Minibinder against a YbaB/EbfC family nucleoid-associated protein from Glycomyces

The target is a YbaB/EbfC family nucleoid-associated protein from Glycomyces, and the binder is a 78-residue minibinder.

Target sequence: MSDSSEAMQARTREIERMAAEARGEAVSEHGEVRVVAAAGGRIEELDLRMSAFELSGLELGELIVSTLRSAESQLDAQLTSAIQAAMGSLGAFTTEEEGR

Starting binder, the first reference: SRRRRERLLERARRSYTRRLISLINAFEERARRAEEEGEDEEVRRYADKRLANEIGSAWDEGLDEEEKAEFFSFLASQ

This is the structural model for those sequences.
């Protein structure tokens, strides 16, 4: 029983570590904006080239939001796949011994 | 003088970018709380429009007059 509890705790820490270390990145079509999103969808990096400042405030705002949504989507897709794989491994434990 | 002007523009850009990151992260936290309360997809769509407008306003208002003058001068010289 303590071995099973320790295994569950270790798996939980692994999932938490994956989520904390995961990053999503996106770059706008012409390279004006680069965004790196981190755990919880927080923006960790925002790089603006000087060409980005040639846009109007509204155009720049829309471009930044579009780019950050792409970065978050990449992050979410990666995390969803990893969690689904971990949950599938946890809930779909099967041995081939039965399939003989 | 050119090198000094470039250093001023780099500092202003870095300061502005830091402010944008803080603004975005605060906005995203509020949006996440609203999502946890079961807000509609339509509300989220309007939230993105609002965020874009706030970012744009921060650009237009985020620099003082001296910083804006330096940016305009720099952009015109490109």

Every structure and every binding outcome described here is a computed prediction; none has been measured in the laboratory.

The first round makes the edit E to A at position 28, in helix 1 of the binder, and it ranks worse. In the reference, E28 forms a salt bridge with the target's R69, although it also sits near the target's E72, which carries the same charge. A28 has no charge to offer and only grazes the target's G41. The likely reason for the drop is the lost salt bridge, which seems to matter more than any relief from the repulsion by E72. The reference keeps E28.

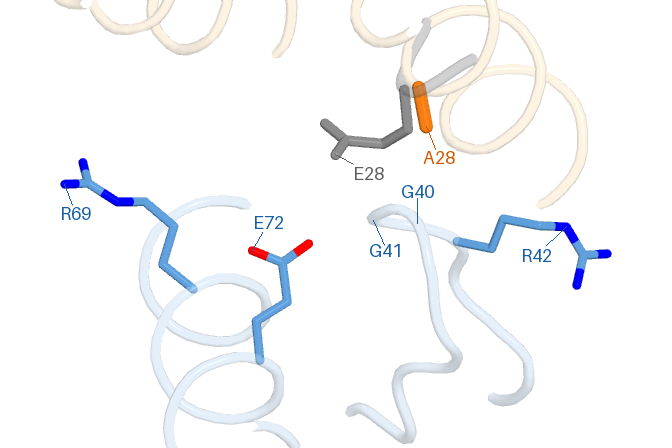
Close-up of E to A at position 28, with the old side chain in gray, the new one in orange and the target's G40, G41, R42, R69 and E72 in blue. These views use one predicted model apiece and draw its polar contacts as dashes; a bond that most other predictions lack is treated as absent in the text.

Next comes T to I at position 17, also in helix 1, and the calculation places it level with the reference. T17 rests against the target's L46. I17 keeps that contact and reaches the target's L48 as well. A larger, fully hydrophobic side chain suits two leucines on paper, yet the extra contact brings no predicted gain, and the contacts do not show why. T17 stays.

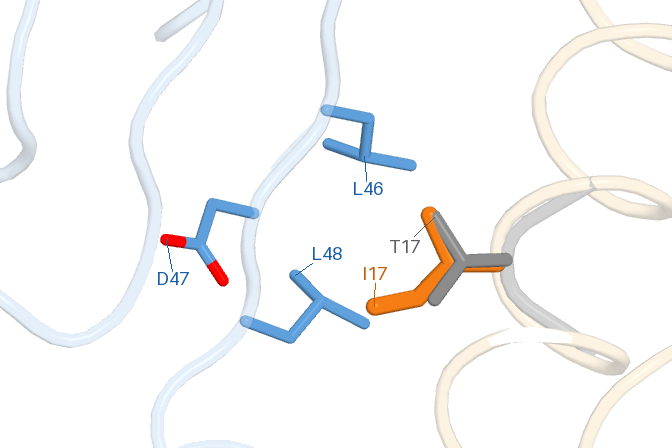
Close-up of T to I at position 17, with the target's L46, D47 and L48.

The third round tries R to K at position 13, in helix 1, and the edited design is predicted to bind better. R13 lies against the target's M50 and F53. K13 keeps both neighbors, and its side chain also hydrogen-bonds to the backbone of the target's L48. The positive charge is the same in both, so the added hydrogen bond is the plainest candidate for the gain. K13 is carried forward into the new reference.

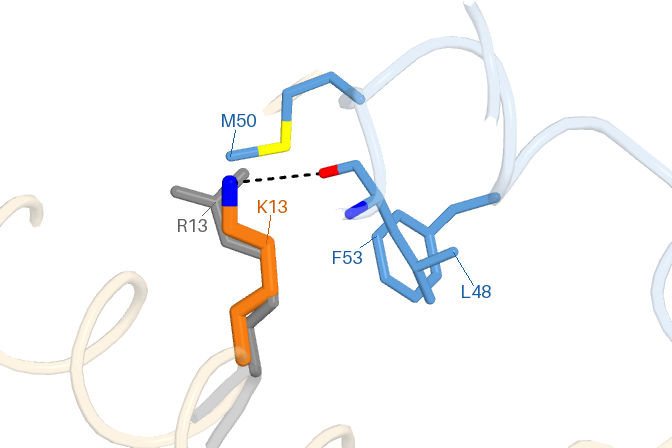
Close-up of R to K at position 13, with the target's L48, M50 and F53.

Position 17 returns with the edit T to A, and again the outcome is about the same as the reference. In this reference T17 touches the target's L46 and L48 only lightly, and A17 keeps just a light touch on L46. Nearby, the binder's Y16 now rests on L48. Since neither a larger nor a smaller side chain shifts the ranking, this position seems to contribute little to predicted binding. T17 remains.

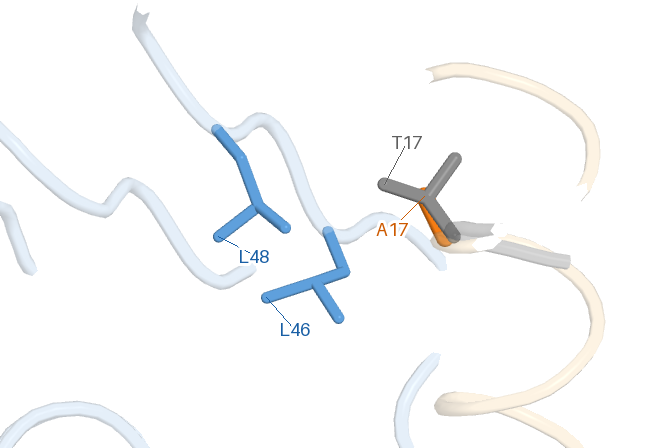
Close-up of T to A at position 17, with the target's L46 and L48.

L to T at position 51, in helix 2, is strongly disfavored by the calculation. L51 sits against the target's V65, one hydrophobic side chain on another. With T51 the prediction no longer settles on a trustworthy placement of the binder, so there are no new contacts to compare. Threonine is both smaller and more polar than leucine, and either change could be to blame. The reference keeps L51.

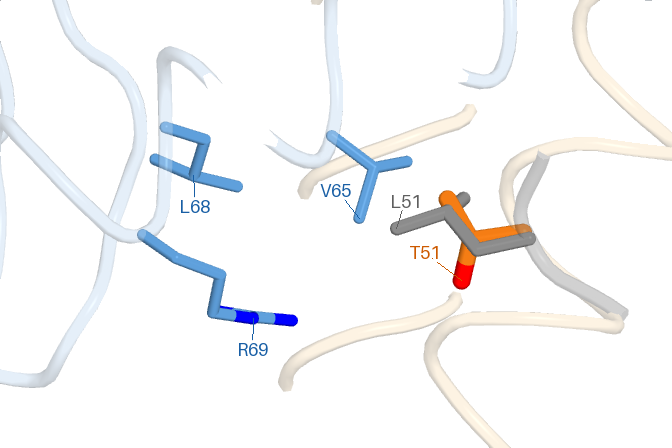
Close-up of L to T at position 51, with the target's V65, L68 and R69.

The sixth round puts I to K at position 21, in helix 1, and the result is a poorer predicted binder. I21 lies against the target's I43, E45 and L46. K21 still reaches I43 and L46 but gives up E45, while the binder's I24 picks up a contact with I43. A charged side chain probably fits badly beside the hydrophobic I43 and L46. I21 stays in place.

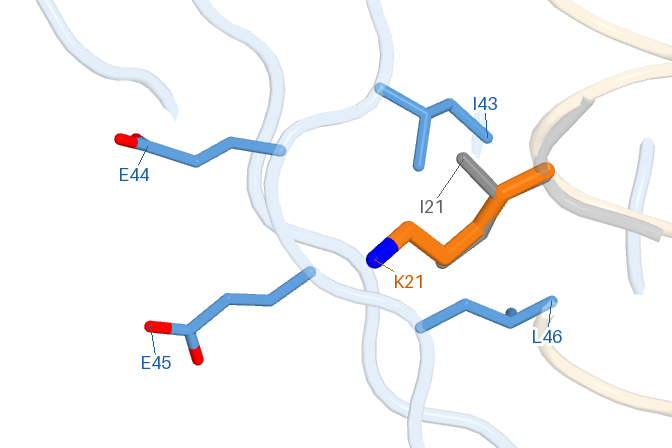
Close-up of I to K at position 21, with the target's I43, E44, E45 and L46.

The same position then takes I to E, which ranks far worse. E21 keeps all three of the target neighbors of I21, adds a side-chain hydrogen bond to the backbone of L46, and again I24 gains I43. More contacts do not rescue it. As with lysine, a charge now sits among hydrophobic residues, and here it is also the same charge as the target's E45, which may explain the larger loss. I21 is retained.

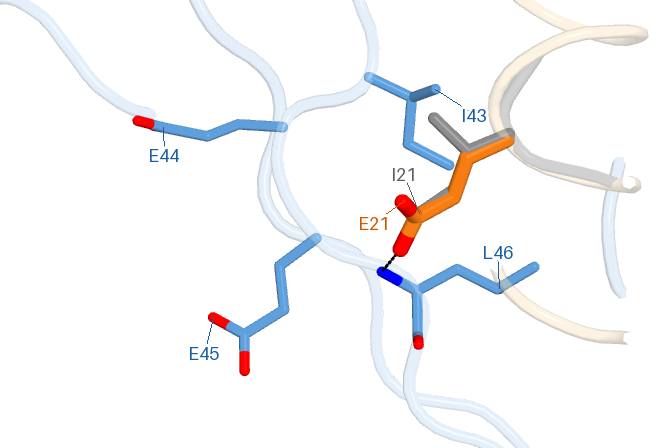
Close-up of I to E at position 21, with the target's I43, E44, E45 and L46.

L to A at position 9, in helix 1, is favored by the calculation. L9 has no steady contact with the target, and A9 gains only a faint touch on the target's M50. That is too little to account for the improvement, so the contacts leave it unexplained. A9 joins K13 in the new reference.

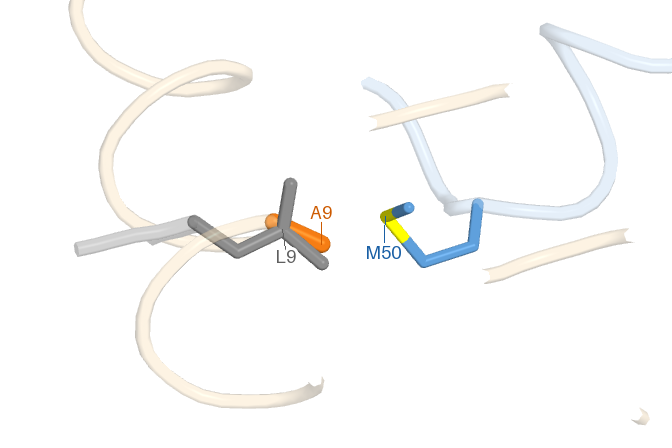
Close-up of L to A at position 9, with the target's M50.

In round nine the edit is A to I at position 12, in helix 1, and it is predicted to strengthen binding. Neither A12 nor I12 holds a steady contact with the target. Whatever lies behind the gain does not show up as a direct contact at this position. The reference now carries K13, A9 and I12.

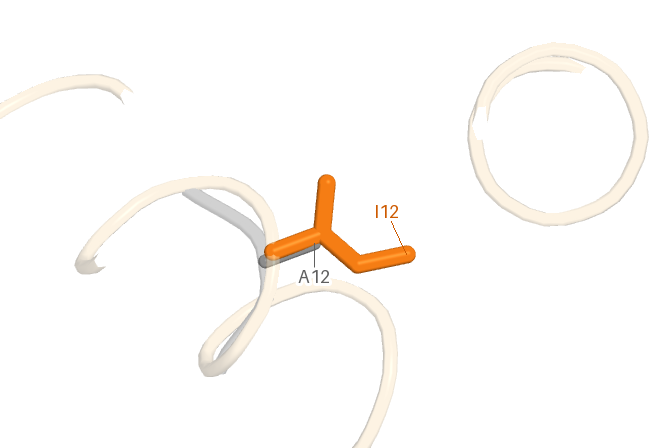
Close-up of A to I at position 12, where no target residue is close enough to be drawn.

K to P at position 13 ranks worse. K13 was hydrogen-bonded to the backbone of L48 and resting on M50 and F53, all on the target; P13 has no steady contact there. Some replacements appear: the backbones of the binder's E10 and I12 hydrogen-bond to the backbones of M50 and L48, and I12 rests on L48. Meanwhile E10 loses its side-chain packing on M50, and L75 loses F53. Proline cannot supply lysine's side-chain hydrogen bond and fits poorly inside a helix, which together probably outweigh the new contacts. K13 stays.

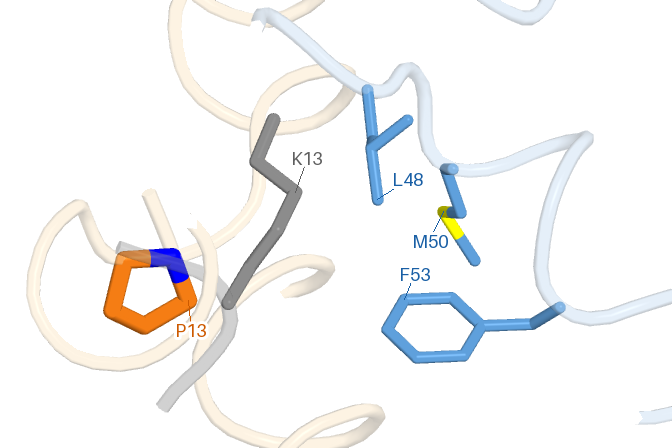
Close-up of K to P at position 13, with the target's L48, M50 and F53.

Round eleven goes back to position 51 with L to V, and the predicted binding is much worse. As with threonine, the calculation finds no placement it can trust, and the contact of L51 with the target's V65 has no counterpart to compare. Valine is hydrophobic, so polarity cannot be the whole story at this position. What both failed replacements share is a smaller side chain than leucine's, which suggests that its size is needed. L51 is kept.

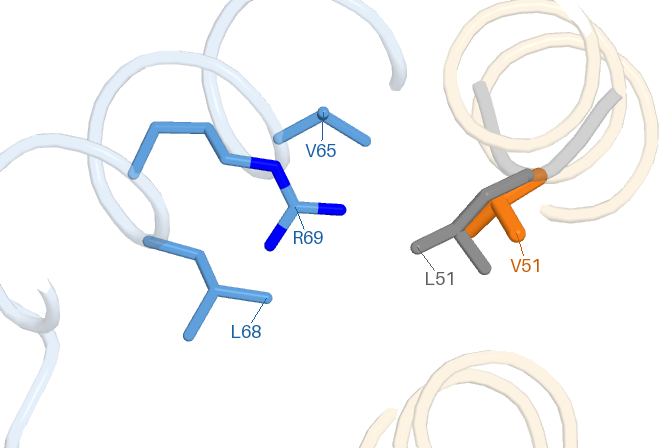
Close-up of L to V at position 51, with the target's V65, L68 and R69.

F to N at position 74, in helix 3, is predicted to weaken binding. F74 touches the target's M50 only lightly, and N74 has no steady contact at all. Two other binder residues lose ground too: E10 comes away from M50, and L75 from F53. A polar asparagine is a poor match for a hydrophobic methionine, which may be why this edge of the interface loosens. F74 remains in the reference.

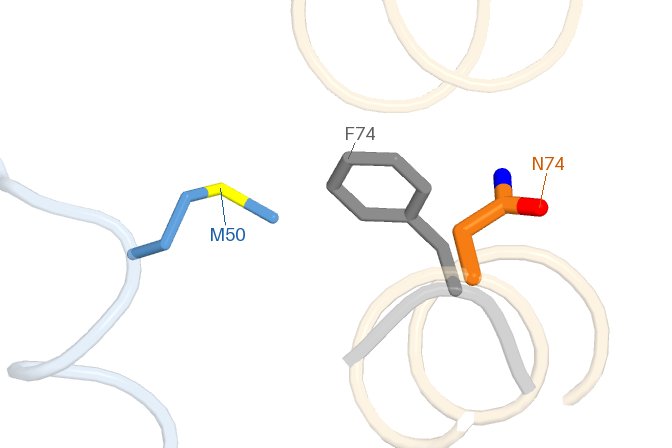
Close-up of F to N at position 74, with the target's M50.

The following edit, D to E at position 48 in helix 2, gives a poorer predicted binder. D48 forms a salt bridge with the target's R69 and also rests on V65. E48 keeps the salt bridge and lies along R69, but the contact with V65 is gone. Both side chains carry the same charge, so charge alone does not decide the matter; the longer glutamate probably fits less well here. D48 stays.

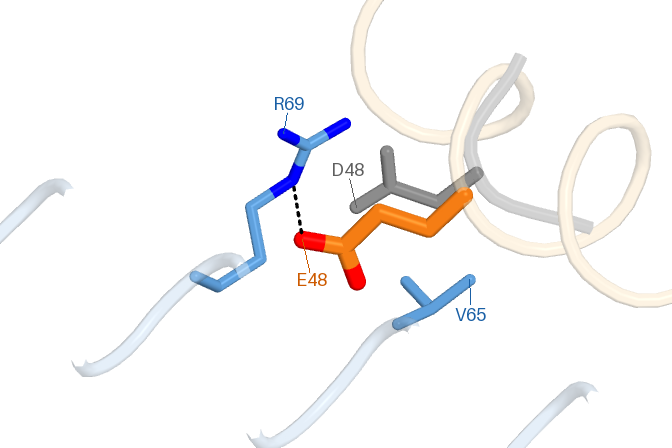
Close-up of D to E at position 48, with the target's V65 and R69.

A to L at position 52, in helix 2, ranks far worse. A52 sits against the target's G61 and E62. L52 keeps both and adds L58, and the binder's I24 gains L68, while D48 loses V65. On a simple count of contacts this looks like an advance, but the prediction says otherwise. Leucine is much bulkier than alanine, and the likeliest reading is that it crowds a close approach between the helices. A52 is retained.

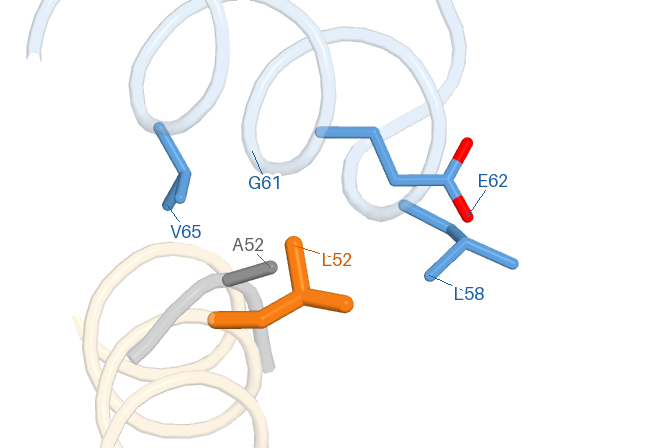
Close-up of A to L at position 52, with the target's L58, G61, E62 and V65.

With W to F at position 59, in helix 2, the design ranks better. W59 rests on the target's F53, and F59 does the same, so an aromatic side chain still meets an aromatic one. The only other change is a loss, as E10 no longer lies against M50. The contacts therefore do not explain the gain, though they show that the smaller ring is enough to hold F53. F59 enters the reference beside A9, I12 and K13.

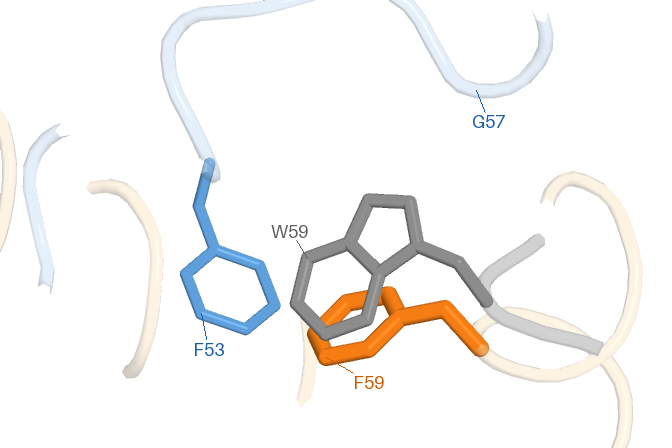
Close-up of W to F at position 59, with the target's F53 and G57.

L to N at position 75, in helix 3, is heavily disfavored. L75 lies against the target's M50, F53 and E54. N75 only brushes M50 and E54 and loses F53, and K13 lets go of M50. Replacing a hydrophobic side chain with a polar one beside M50 and F53 probably costs much of the packing there. L75 stays.

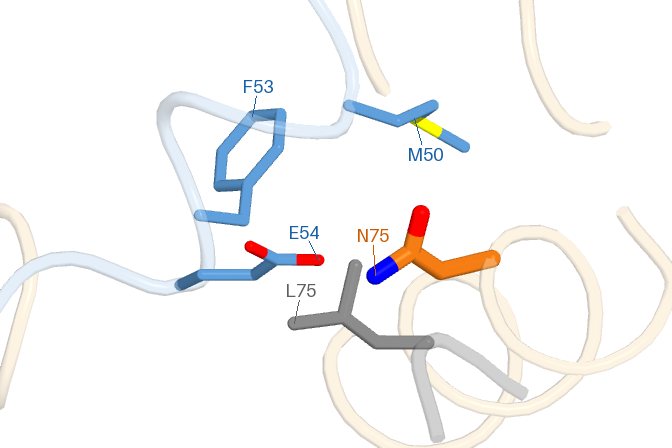
Close-up of L to N at position 75, with the target's M50, F53 and E54.

At position 71, in helix 3, the edit F to V ranks worse. F71 spans the target's M50 and F53, whereas V71 reaches only F53. Contacts shift elsewhere: the binder's I21 gains I43 and E45, F59 gains L60, and K13 loses M50. Valine is smaller and not aromatic, so it probably fills less of the space beside M50, and the gains at a distance do not make up for it. F71 is kept.

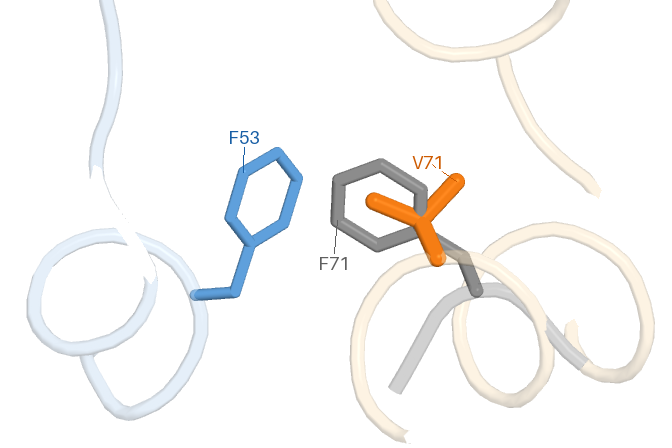
Close-up of F to V at position 71, the old binder laid onto the new pose, with the target's F53.

F to W at the same position is predicted to bind far worse. W71 also keeps F53 and loses M50. I21 again gains I43 and E45, and I24 gains L68, but K13 now loses all its contacts: the hydrogen bond to L48 and the packing on M50 and F53. Tryptophan is aromatic but larger, so aromatic character alone is not enough; phenylalanine's size appears to suit this spot better than either a smaller or a larger side chain. The reference keeps F71.

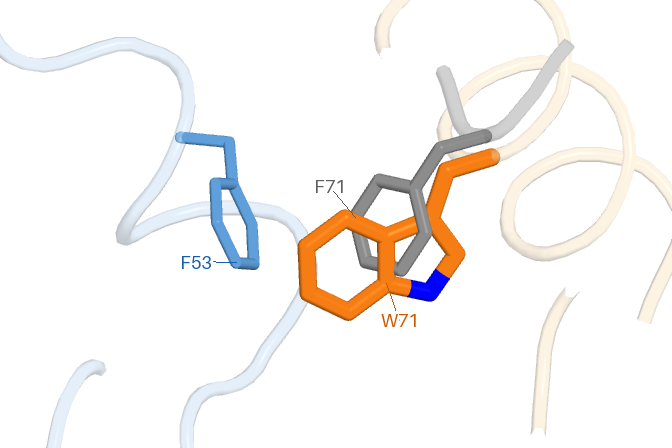
Close-up of F to W at position 71, the old binder laid onto the new pose, with the target's F53.

The best design overall is therefore the reference set by W to F at position 59. It differs from the start by A9, I12, K13 and F59, and it ranks far better than the start, with a confidently predicted interface.

Final binder: SRRRRERLAERIKRSYTRRLISLINAFEERARRAEEEGEDEEVRRYADKRLANEIGSAFDEGLDEEEKAEFFSFLASQ

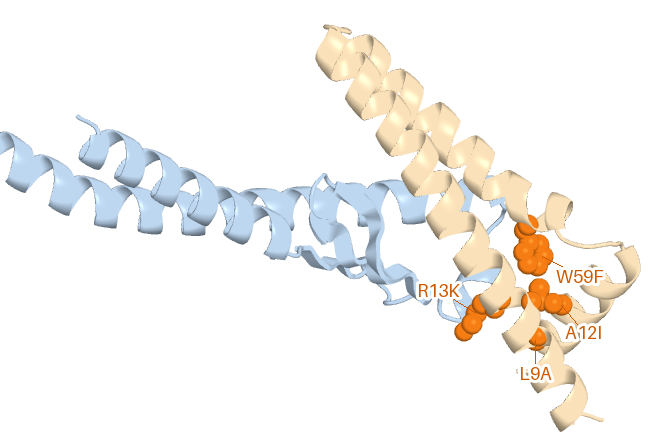
The whole final complex, with the target in pale blue, the binder in pale orange and the side chains that differ from the start as orange spheres.

What the predictions favor against this target is a hydrophobic core with a few well-placed charges. Around the target's M50 and F53, they favor F71, F74 and L75 from helix 3, with F59 from helix 2 on F53. Polar asparagine is disfavored at 74 and 75, and position 71 tolerates neither valine nor tryptophan. Lysine at 13 is preferred to arginine and proline, plausibly for its hydrogen bond to the backbone of L48. Against V65, leucine at 51 looks essential, since even valine is too small. Beside G61 and E62, position 52 should stay small. Position 21, near I43, E45 and L46, calls for a hydrophobic residue and should avoid charge, above all negative charge.

The target's R69 favors acidic partners: E28, whose loss is costly, and D48, where aspartate ranks above the longer glutamate. Position 17 is permissive. A9 and I12 help for reasons the contacts do not reveal, so they are weaker guides for other designs. Y16, L20, N25, R32 and I55 also touch the target in the final model, but no edit tests them, so their importance remains open. Finally, extra contacts are no guarantee: glutamate at 21 and leucine at 52 both gain some and still rank far worse.